# Substitutions in a minibinder against a Cryptomeria dirigent protein

A loop proline, ringed by side chains from the binder, was the landmark of this site on the dirigent protein of Cryptomeria japonica. The starting design was a helical minibinder of 69 residues. All structures and changes in binding described here came from prediction, not experiment.

Target: MAIALIFVAFYPENAQGLKRNRTERITRLHFYMHDVVFGPNATVALVASPSGNFTSPGFGNVFVIDDVLTAGPSPYSRVVGRAQGMYIADSLKEPSLMLLFTVVLQSGKHNGSTISIQGADRAILPLREVSVVGGTGRFRFARGYAGIMTHSLNPSTAVLKFNVTLLH

Starting design: MNKKQLIAFLLMQLALSSKNPQKVQEAAEEFYEEGHDSFEELKEILKKKGLYSPAVKRFMSMLKRFAKE

This is the structural model for those sequences.
Amino acid sequence: MAIALIFVAFYPENAQGLKRNRTERITRLHFYMHDVVFGPNATVALVASPSGNFTSPGFGNVFVIDDVLTAGPSPYSRVVGRAQGMYIADSLKEPSLMLLFTVVLQSGKHNGSTISIQGADRAILPLREVSVVGGTGRFRFARGYAGIMTHSLNPSTAVLKFNVTLLH
Amino acid sequence: MNKKQLIAFLLMQLALSSKNPQKVQEAAEEFYEEGHDSFEELKEILKKKGLYSPAVKRFMSMLKRFAKE
């Protein structure tokens, strides 16, 4: 709206409006991701394996995830969203997982916005980094990175601390 | 990762890729309840439970390269 405003409003505003500067913002978020791989509340499913009979750990396995994200490390901490997508065991030589998922924020001032995560989670490292390759809502045009640390790890659950830095 | 984390990761990946994840959970419970802490002790439990395939052997061997025992 309004057709006349689009055409005419920008002619007088072209002298001033053409200097519309878009100031990019830096947003920092943190949350804990709960990857529950066994039990009645499991959030990870193996959907493909090179053996075809789902009996081999490691390289070539493809997993779909729907993990809860919380404000603190306890699974009873305030829920801030979900991580939904997949990860792939794609290394022959180390425990590395290619991550490809969306962070869907479900509380706070960013509720309804998403962040797209892609990159190698080289789990052998104490701190590893993956890319933010986009976002939606308040994070449209976002790019950045997420630092990942293993907060705790047992055979049924991994709790990962994410520190996300966005430019958008 | 340290050796403890590598063992936990192995058991986690085995549970995710097993037709019988309950049996993997039972192996993990036995391992920790008996106070074990080595890949060799884990291997013996996995063999006893019928979970030590060539694929598991290869995966364990890869993880052991990162352990400082």

The binder's first helix lay against target Val37, Phe63 and the stretch around that proline, Pro155. Its second helix met target Phe38, and its fourth met the loops bearing Pro57 and Pro95. Each candidate was built on the running best and compared with it. Below, substituted residues are always the binder's, and the residues they touch are the target's.

## Alanine 8 to arginine, alanine 28 to isoleucine, phenylalanine 66 to leucine

Ala8 rested against Leu153 and Asn154, Ala28 against Pro155, and Phe66 against Glu94, Pro95 and Ile124. The candidate scored far below the starting design and could not be placed reliably. Crowding at the alanines or loss of the aromatic ring could have been responsible.

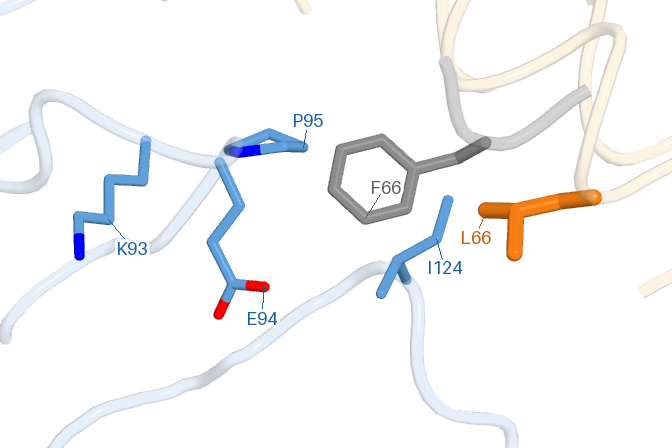
Phenylalanine 66 to leucine near target Glu94, Pro95 and Ile124, with the old side chain gray, the new one orange and target residues blue. These views use one predicted model apiece and draw its polar contacts as dashes; the discussion ignores those that don't recur across predictions.

## Glutamine 22 to aspartate, phenylalanine 59 to leucine, phenylalanine 66 to tyrosine

Gln22 grazed Phe38, Phe59 covered Pro57 and Gly58, and Phe66 bridged Glu94, Pro95 and Ile124. This combination scored below the start. Asp22 made no lasting contact, Leu59 kept only Pro57, and Tyr66 only Ile124. Binder Met1 also lost several contacts, so thinner packing was a plausible cause.

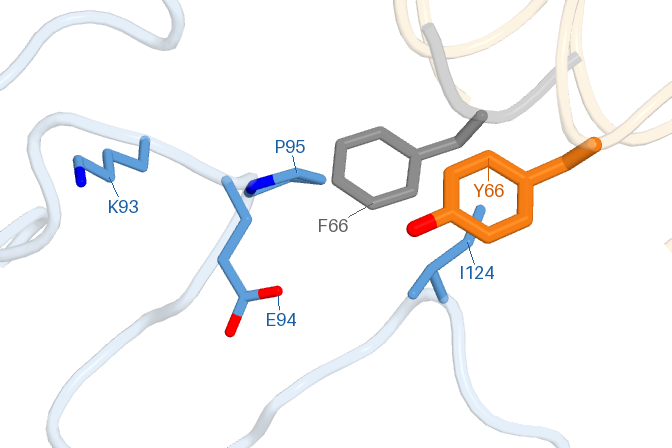
Phenylalanine 66 to tyrosine beside target Glu94, Pro95 and Ile124.

## Methionine 1 to serine, proline 21 to tyrosine, glutamine 25 to leucine

Met1, at the chain's tip, touched Pro95, Ala123 and Ile124, with a backbone hydrogen bond to the last. Pro21 and Gln25 leaned on Phe38. The result scored far below the start. Tyr21 and Leu25 still met Phe38, but Ser1 came away from the target, suggesting that methionine's hydrophobic side chain had held the terminus down.

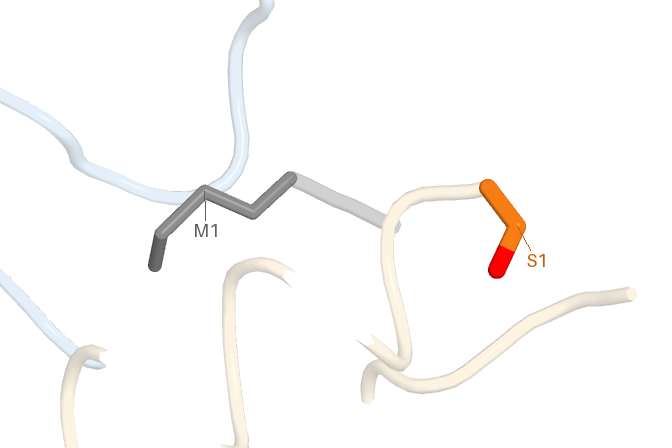
Methionine 1 to serine, with the old binder laid onto the new pose and no target residue near enough to draw.

## Glutamine 5 to glutamate, glutamine 25 to lysine

Gln5 brushed Thr150 and Leu153, while Gln25 lay on Phe38. The pair scored about level with the start and was not kept. Glu5 still brushed Leu153 and Lys25 met Phe38, so both positions appeared to tolerate charge.

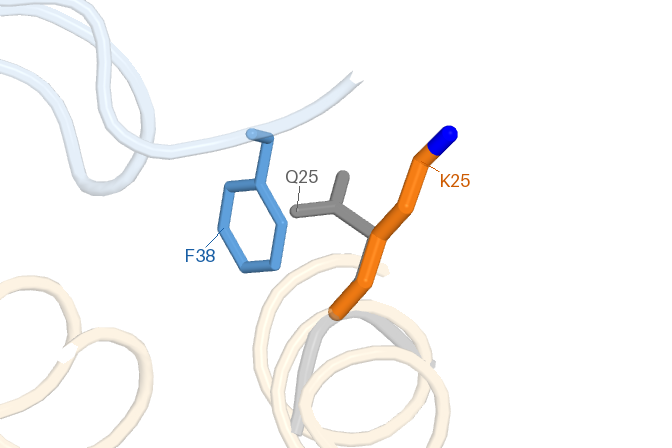
Glutamine 25 to lysine next to target Phe38.

## Methionine 1 to arginine, arginine 65 to lysine

Met1 sat against Pro95, Ala123 and Ile124, and Arg65 hydrogen-bonded to the backbone of Lys93. Together the substitutions scored far below the start. Neither new residue held a contact. Arginine probably suited the nonpolar patch poorly, and the shorter lysine may have missed the backbone.

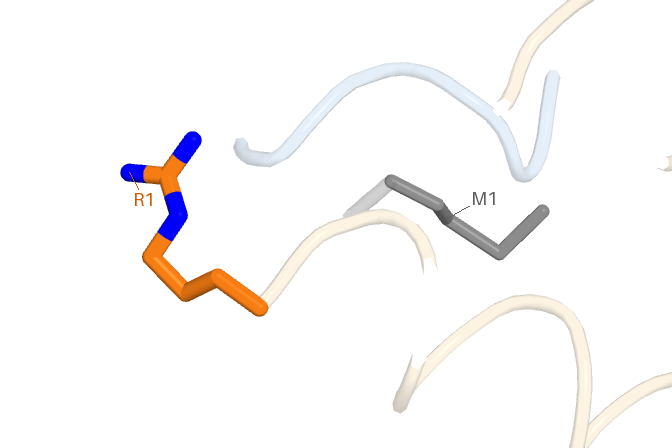
Methionine 1 to arginine, with the old binder laid onto the new pose and no target residue within drawing range.

## Methionine 1 to tyrosine, glutamine 22 to leucine, methionine 62 to lysine

Met1 held its patch around Ile124, Gln22 skimmed Phe38, and Met62 in the fourth helix lay along Lys93, Glu94 and Pro95. This candidate scored far below the start. With no dependable pose, contacts could not explain the drop, although both replaced methionines had packed around Pro95.

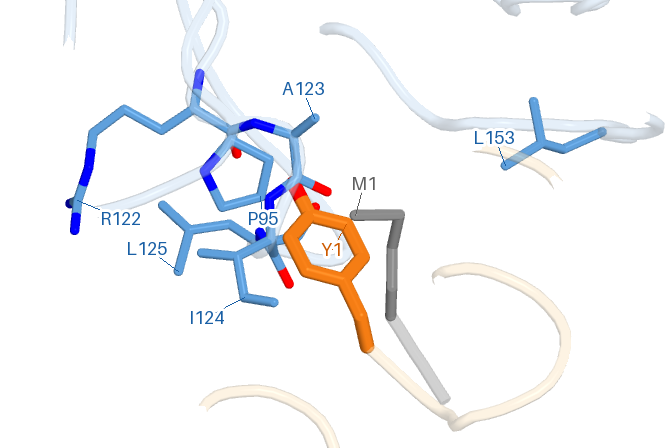
Methionine 1 to tyrosine, laid onto the earlier pose, near target Pro95, Ala123 and Ile124.

## Alanine 8 to proline, leucine 14 to glutamate, leucine 16 to asparagine

In the first helix, Ala8 met Leu153 and Asn154, Leu14 grazed Pro57, and Leu16 nestled against Val37, Val44 and Phe63. The trio scored far below the start. The binder took a different pose, with none of the new residues steadily engaged. Proline likely disturbed the helix, and asparagine was a poor match for a hydrophobic patch.

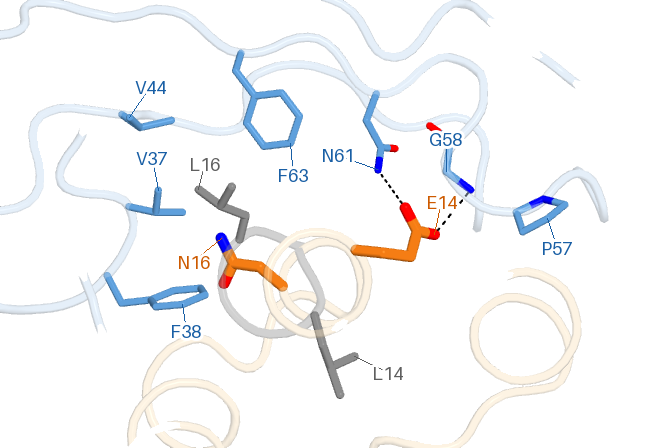
Leucine 16 to asparagine and leucine 14 to glutamate, with target Val37, Val44, Pro57 and Phe63.

## Phenylalanine 9 to tyrosine, alanine 15 to leucine

Phe9 packed against Pro95, whereas Ala15, further along the first helix, had no stable partner. The candidate scored above the start and became the running best, carrying both substitutions forward. Tyr9 kept Pro95, and Leu15 reached Val37, Phe38, Pro155 and Ser156. Filling that space between two target loops probably outweighed the lost contacts of Met1 with Pro95 and Ala28 with Pro155, though neither substitution was tested alone.

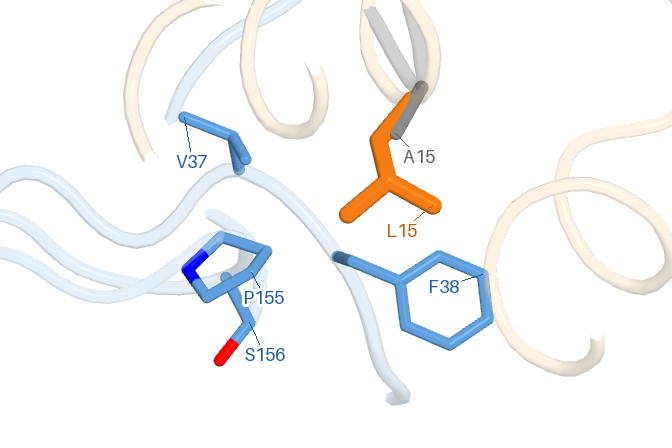
Alanine 15 to leucine among target Val37, Phe38, Pro155 and Ser156.

## Methionine 12 to arginine, glutamine 13 to methionine, serine 17 to threonine

Met12 lay among Val37, Leu153, Pro155, Thr157 and Ala158. Gln13 lightly touched Pro57, Gly58 and Phe63, and Ser17 shared a backbone hydrogen bond with Thr55. This set scored above the running best and replaced it, so all three were retained.

Arg12 preserved methionine's packing, formed a salt bridge with Asp35, and hydrogen-bonded to the backbones of Asp35, Asn154 and Pro155. Its long stem and charged tip seemed to fit a pocket with both nonpolar and polar partners. Met13 settled on Pro57, and Thr17 traded the hydrogen bond for packing against Leu46, Ser56, Pro57 and Phe63. Any of these could have contributed.

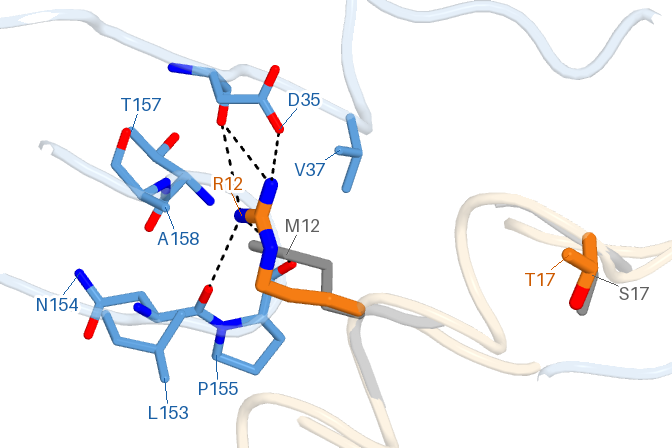
Methionine 12 to arginine and serine 17 to threonine, with target Asp35, Val37 and Pro155.

## Threonine 17 to leucine, methionine 62 to asparagine

Thr17 touched Leu46, Ser56, Pro57 and Phe63, and Met62 spanned Lys93 to Pro95. The pair scored below the running best. Leu17 exchanged Ser56 and Phe63 for Phe54 and Asn61, while Asn62 merely grazed Leu92. Losing methionine's packing was perhaps the larger cost.

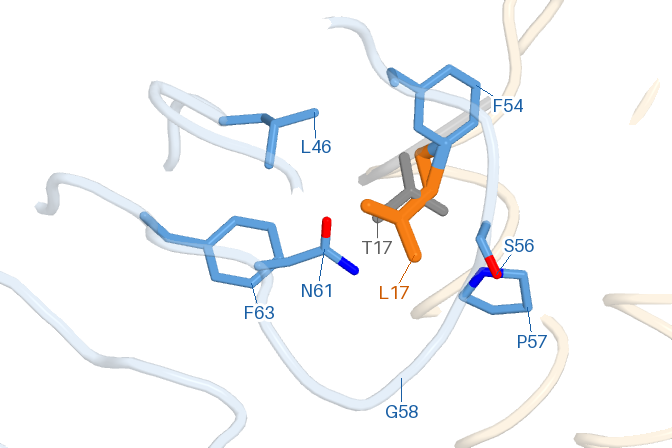
Threonine 17 to leucine near target Leu46, Phe54, Pro57 and Phe63.

## Alanine 8 to valine, leucine 15 to methionine

Ala8 adjoined Leu153 and Asn154, and Leu15 sat between Val37, Phe38, Pro155 and Ser156. Scoring about the same, this candidate left the running best in place. Val8 added Pro155, and Met15 kept everything but Ser156. Modest hydrophobic exchanges seemed acceptable at both positions.

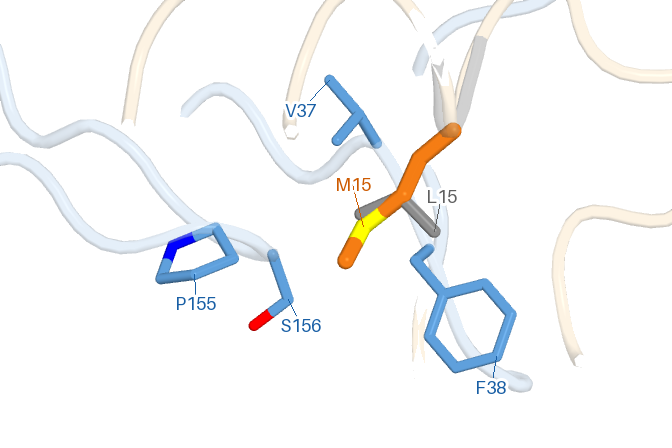
Leucine 15 to methionine beside target Val37, Phe38 and Pro155.

## Arginine 12 to leucine, leucine 16 to aspartate, glutamine 25 to tyrosine

Arg12 paired with Asp35, Leu16 covered Val37, Val44 and Phe63, and Gln25 met Phe38. The candidate scored far below the running best, and its placement was uncertain. Leucine could not supply arginine's polar bonds, and aspartate would have pressed a charge against nonpolar residues.

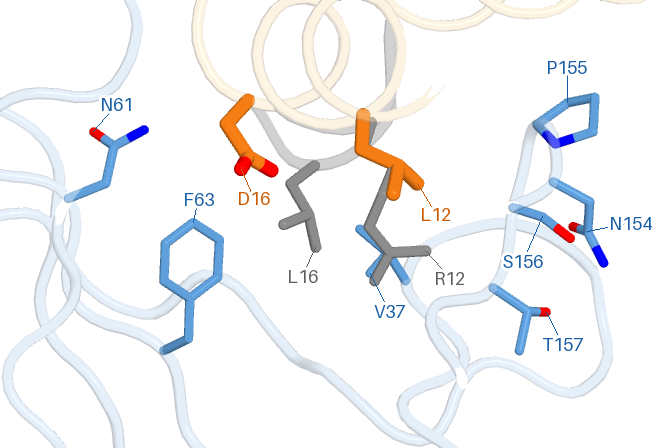
Arginine 12 to leucine and leucine 16 to aspartate, with target Val37, Phe63 and Pro155.

## Alanine 8 to tyrosine, lysine 19 to glutamate

Ala8 faced Leu153 and Asn154, while Lys19, in a binder loop, brushed Asn53, Phe54 and Thr55. These substitutions scored below the running best. Tyr8 added Pro155, and Glu19 lost touch with the target. The contacts gave no clear explanation, though tyrosine's bulk or the reversed charge may have mattered.

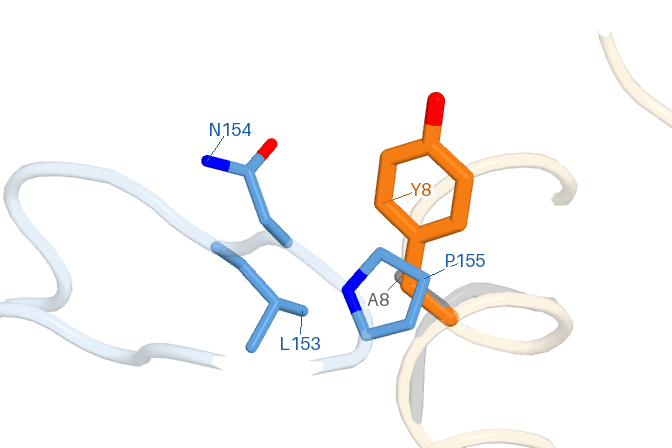
Alanine 8 to tyrosine against target Leu153, Asn154 and Pro155.

## Leucine 6 to isoleucine, arginine 12 to proline, phenylalanine 66 to isoleucine

Leu6 skimmed Ile124, Arg12 filled the pocket by Asp35, and Phe66 lay on Glu94, Pro95 and Ile124. The combination scored far below the running best and yielded no trustworthy pose. Proline was the likeliest cause, since it would remove the salt bridge and strain the helix.

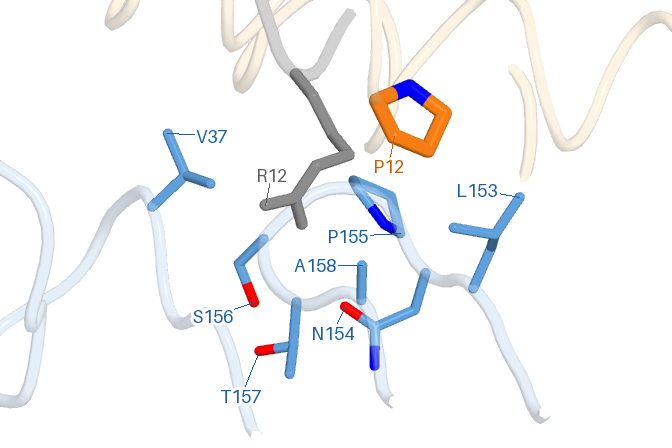
Arginine 12 to proline near target Val37, Leu153 and Pro155.

## Leucine 14 to methionine, alanine 55 to glutamine

Leu14 now rested on Pro57, and Ala55 in the fourth helix touched Ser56. The candidate scored on a par with the running best and was not adopted. Met14 only grazed Pro57, Gln55 kept Ser56, and binder Met13 gained Phe63. These small shifts may have balanced out.

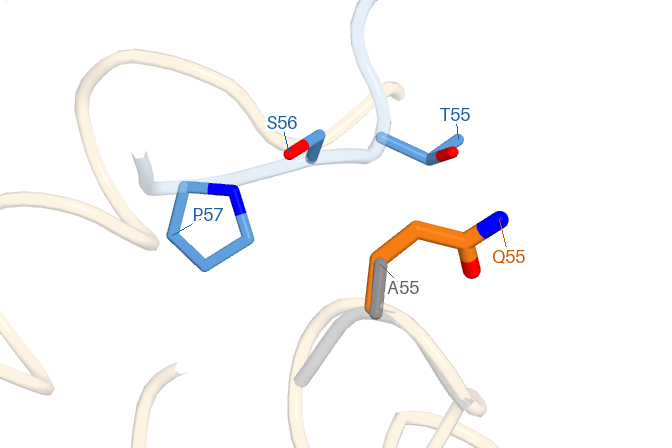
Alanine 55 to glutamine beside target Thr55, Ser56 and Pro57.

## Methionine 1 to isoleucine, arginine 12 to glutamine

Met1 held Ala123 and Ile124, and Arg12 linked Asp35 to the stretch around Pro155. This pair scored far below the running best. Ile1 disengaged despite being hydrophobic, hinting that methionine's shape mattered. Gln12 packed against Val37 and Pro155 and hydrogen-bonded to the backbones of Asn154 and Thr157, but lost Asp35. Either loss could have explained the fall.

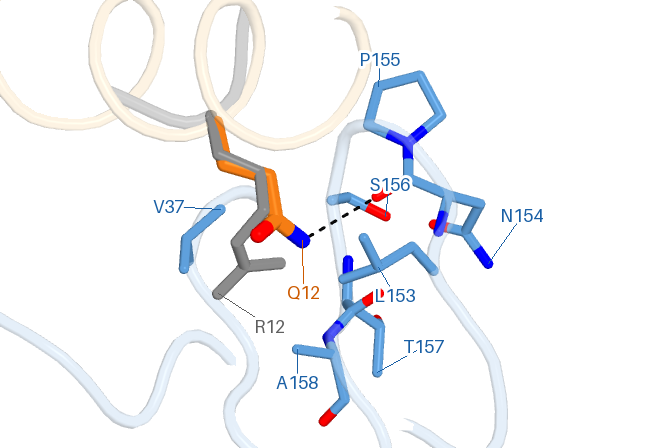
Arginine 12 to glutamine with target Val37, Asn154, Pro155 and Thr157.

## Glutamine 25 to alanine, phenylalanine 59 to tyrosine

Gln25 bordered Phe38, and Phe59 lay over Pro57 and Gly58. The substitutions scored roughly even with the running best, which stayed. Both new residues kept those partners, suggesting that position 25 needed little side chain and that either aromatic ring served at 59.

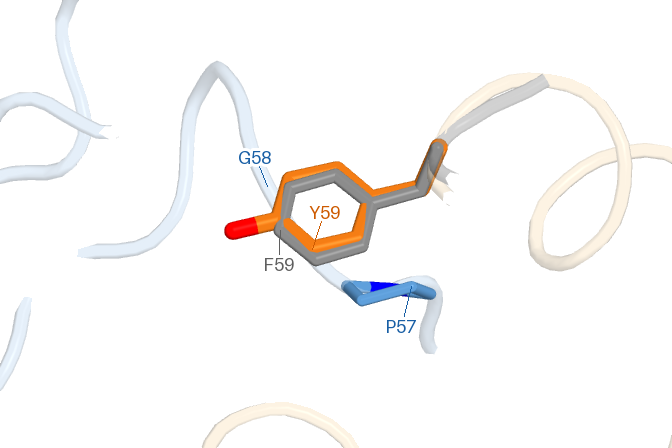
Phenylalanine 59 to tyrosine over target Pro57 and Gly58.

## Leucine 6 to lysine, leucine 15 to tyrosine, lysine 19 to glutamate

Leu6 grazed Ile124, Leu15 joined Val37 and Phe38 to Pro155 and Ser156, and Lys19 skimmed Asn53 to Thr55. The result scored far below the running best. Lys6 and Glu19 made only faint contacts, and Tyr15 lost Pro155 and Ser156. Binder Leu14, Pro21 and Arg65 also lost partners, as might happen if the ring was too large for the gap.

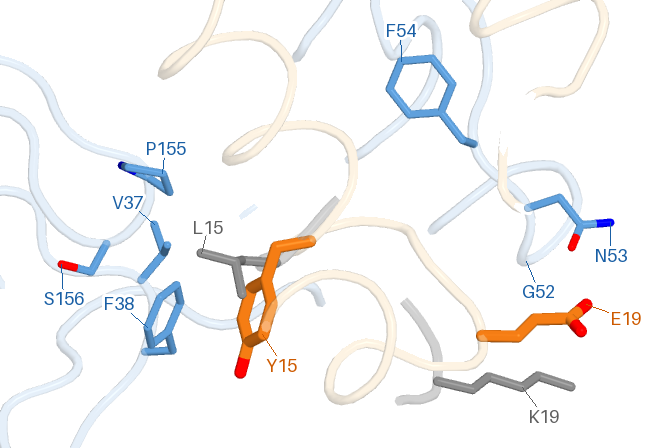
Leucine 15 to tyrosine and lysine 19 to glutamate, with target Val37, Phe38, Asn53 and Pro155.

## Leucine 15 to valine, methionine 62 to lysine

Leu15 spanned the gap between Phe38 and Pro155, and Met62 followed Lys93, Glu94 and Pro95. The candidate scored below the running best. Val15 reached only Val37 and Phe38, apparently too short to cross. Lys62 exchanged its packing for a hydrogen bond to the Leu92 backbone, and binder Arg65 lost its bond to Lys93.

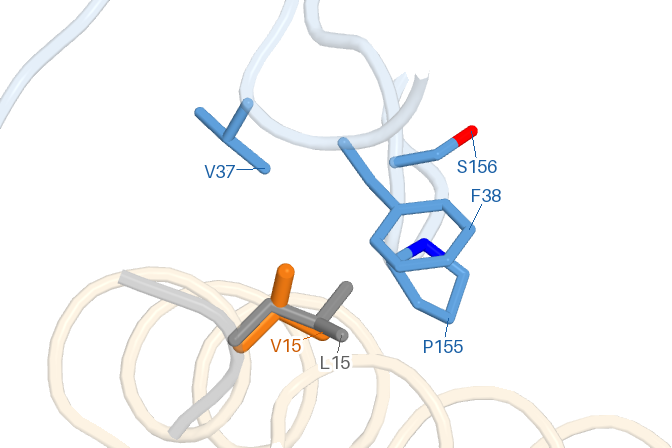
Leucine 15 to valine among target Val37, Phe38, Pro155 and Ser156.

## The final design and what the target wants

The best design carried phenylalanine 9 to tyrosine, methionine 12 to arginine, glutamine 13 to methionine, alanine 15 to leucine and serine 17 to threonine, all in the first helix. It scored far above the start, with a confidently predicted interface.

Final design: MNKKQLIAYLLRMLLLTSKNPQKVQEAAEEFYEEGHDSFEELKEILKKKGLYSPAVKRFMSMLKRFAKE

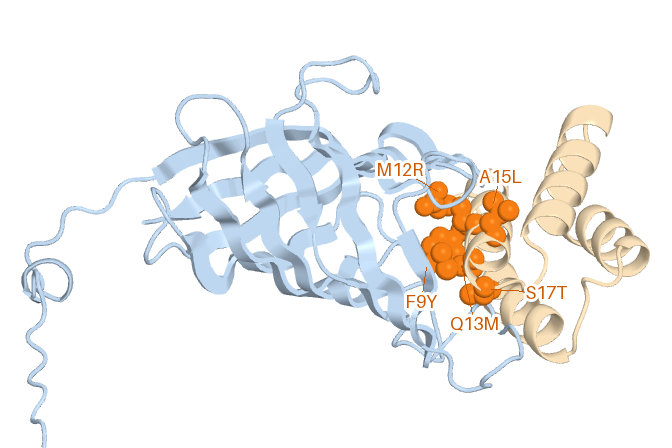
The final complex, with the target pale blue, the binder pale orange and side chains that differ from the start as orange spheres.

Because substitutions came in groups, preferences at single positions remained inferences. The predictions favored a first helix with arginine at 12 reaching target Asp35, leucine or methionine at 15 bridging target Phe38 and Pro155, and leucine at 16 against target Val37, Val44 and Phe63. Alanine or valine suited position 8, while Met13 and Thr17 supplied packing around target Pro57.

Elsewhere, they favored methionine at 1 by target Ile124 and an aromatic ring at 59 over target Pro57. Around the target's Pro95 loop, they favored keeping binder Tyr9, Met62, Arg65 and Phe66. Positions 5, 25 and 55 accepted some variation. The changes to avoid were proline within the first helix, polar residues at 16 or 62, short or bulky side chains at 15, and replacement of Met1 or Arg12.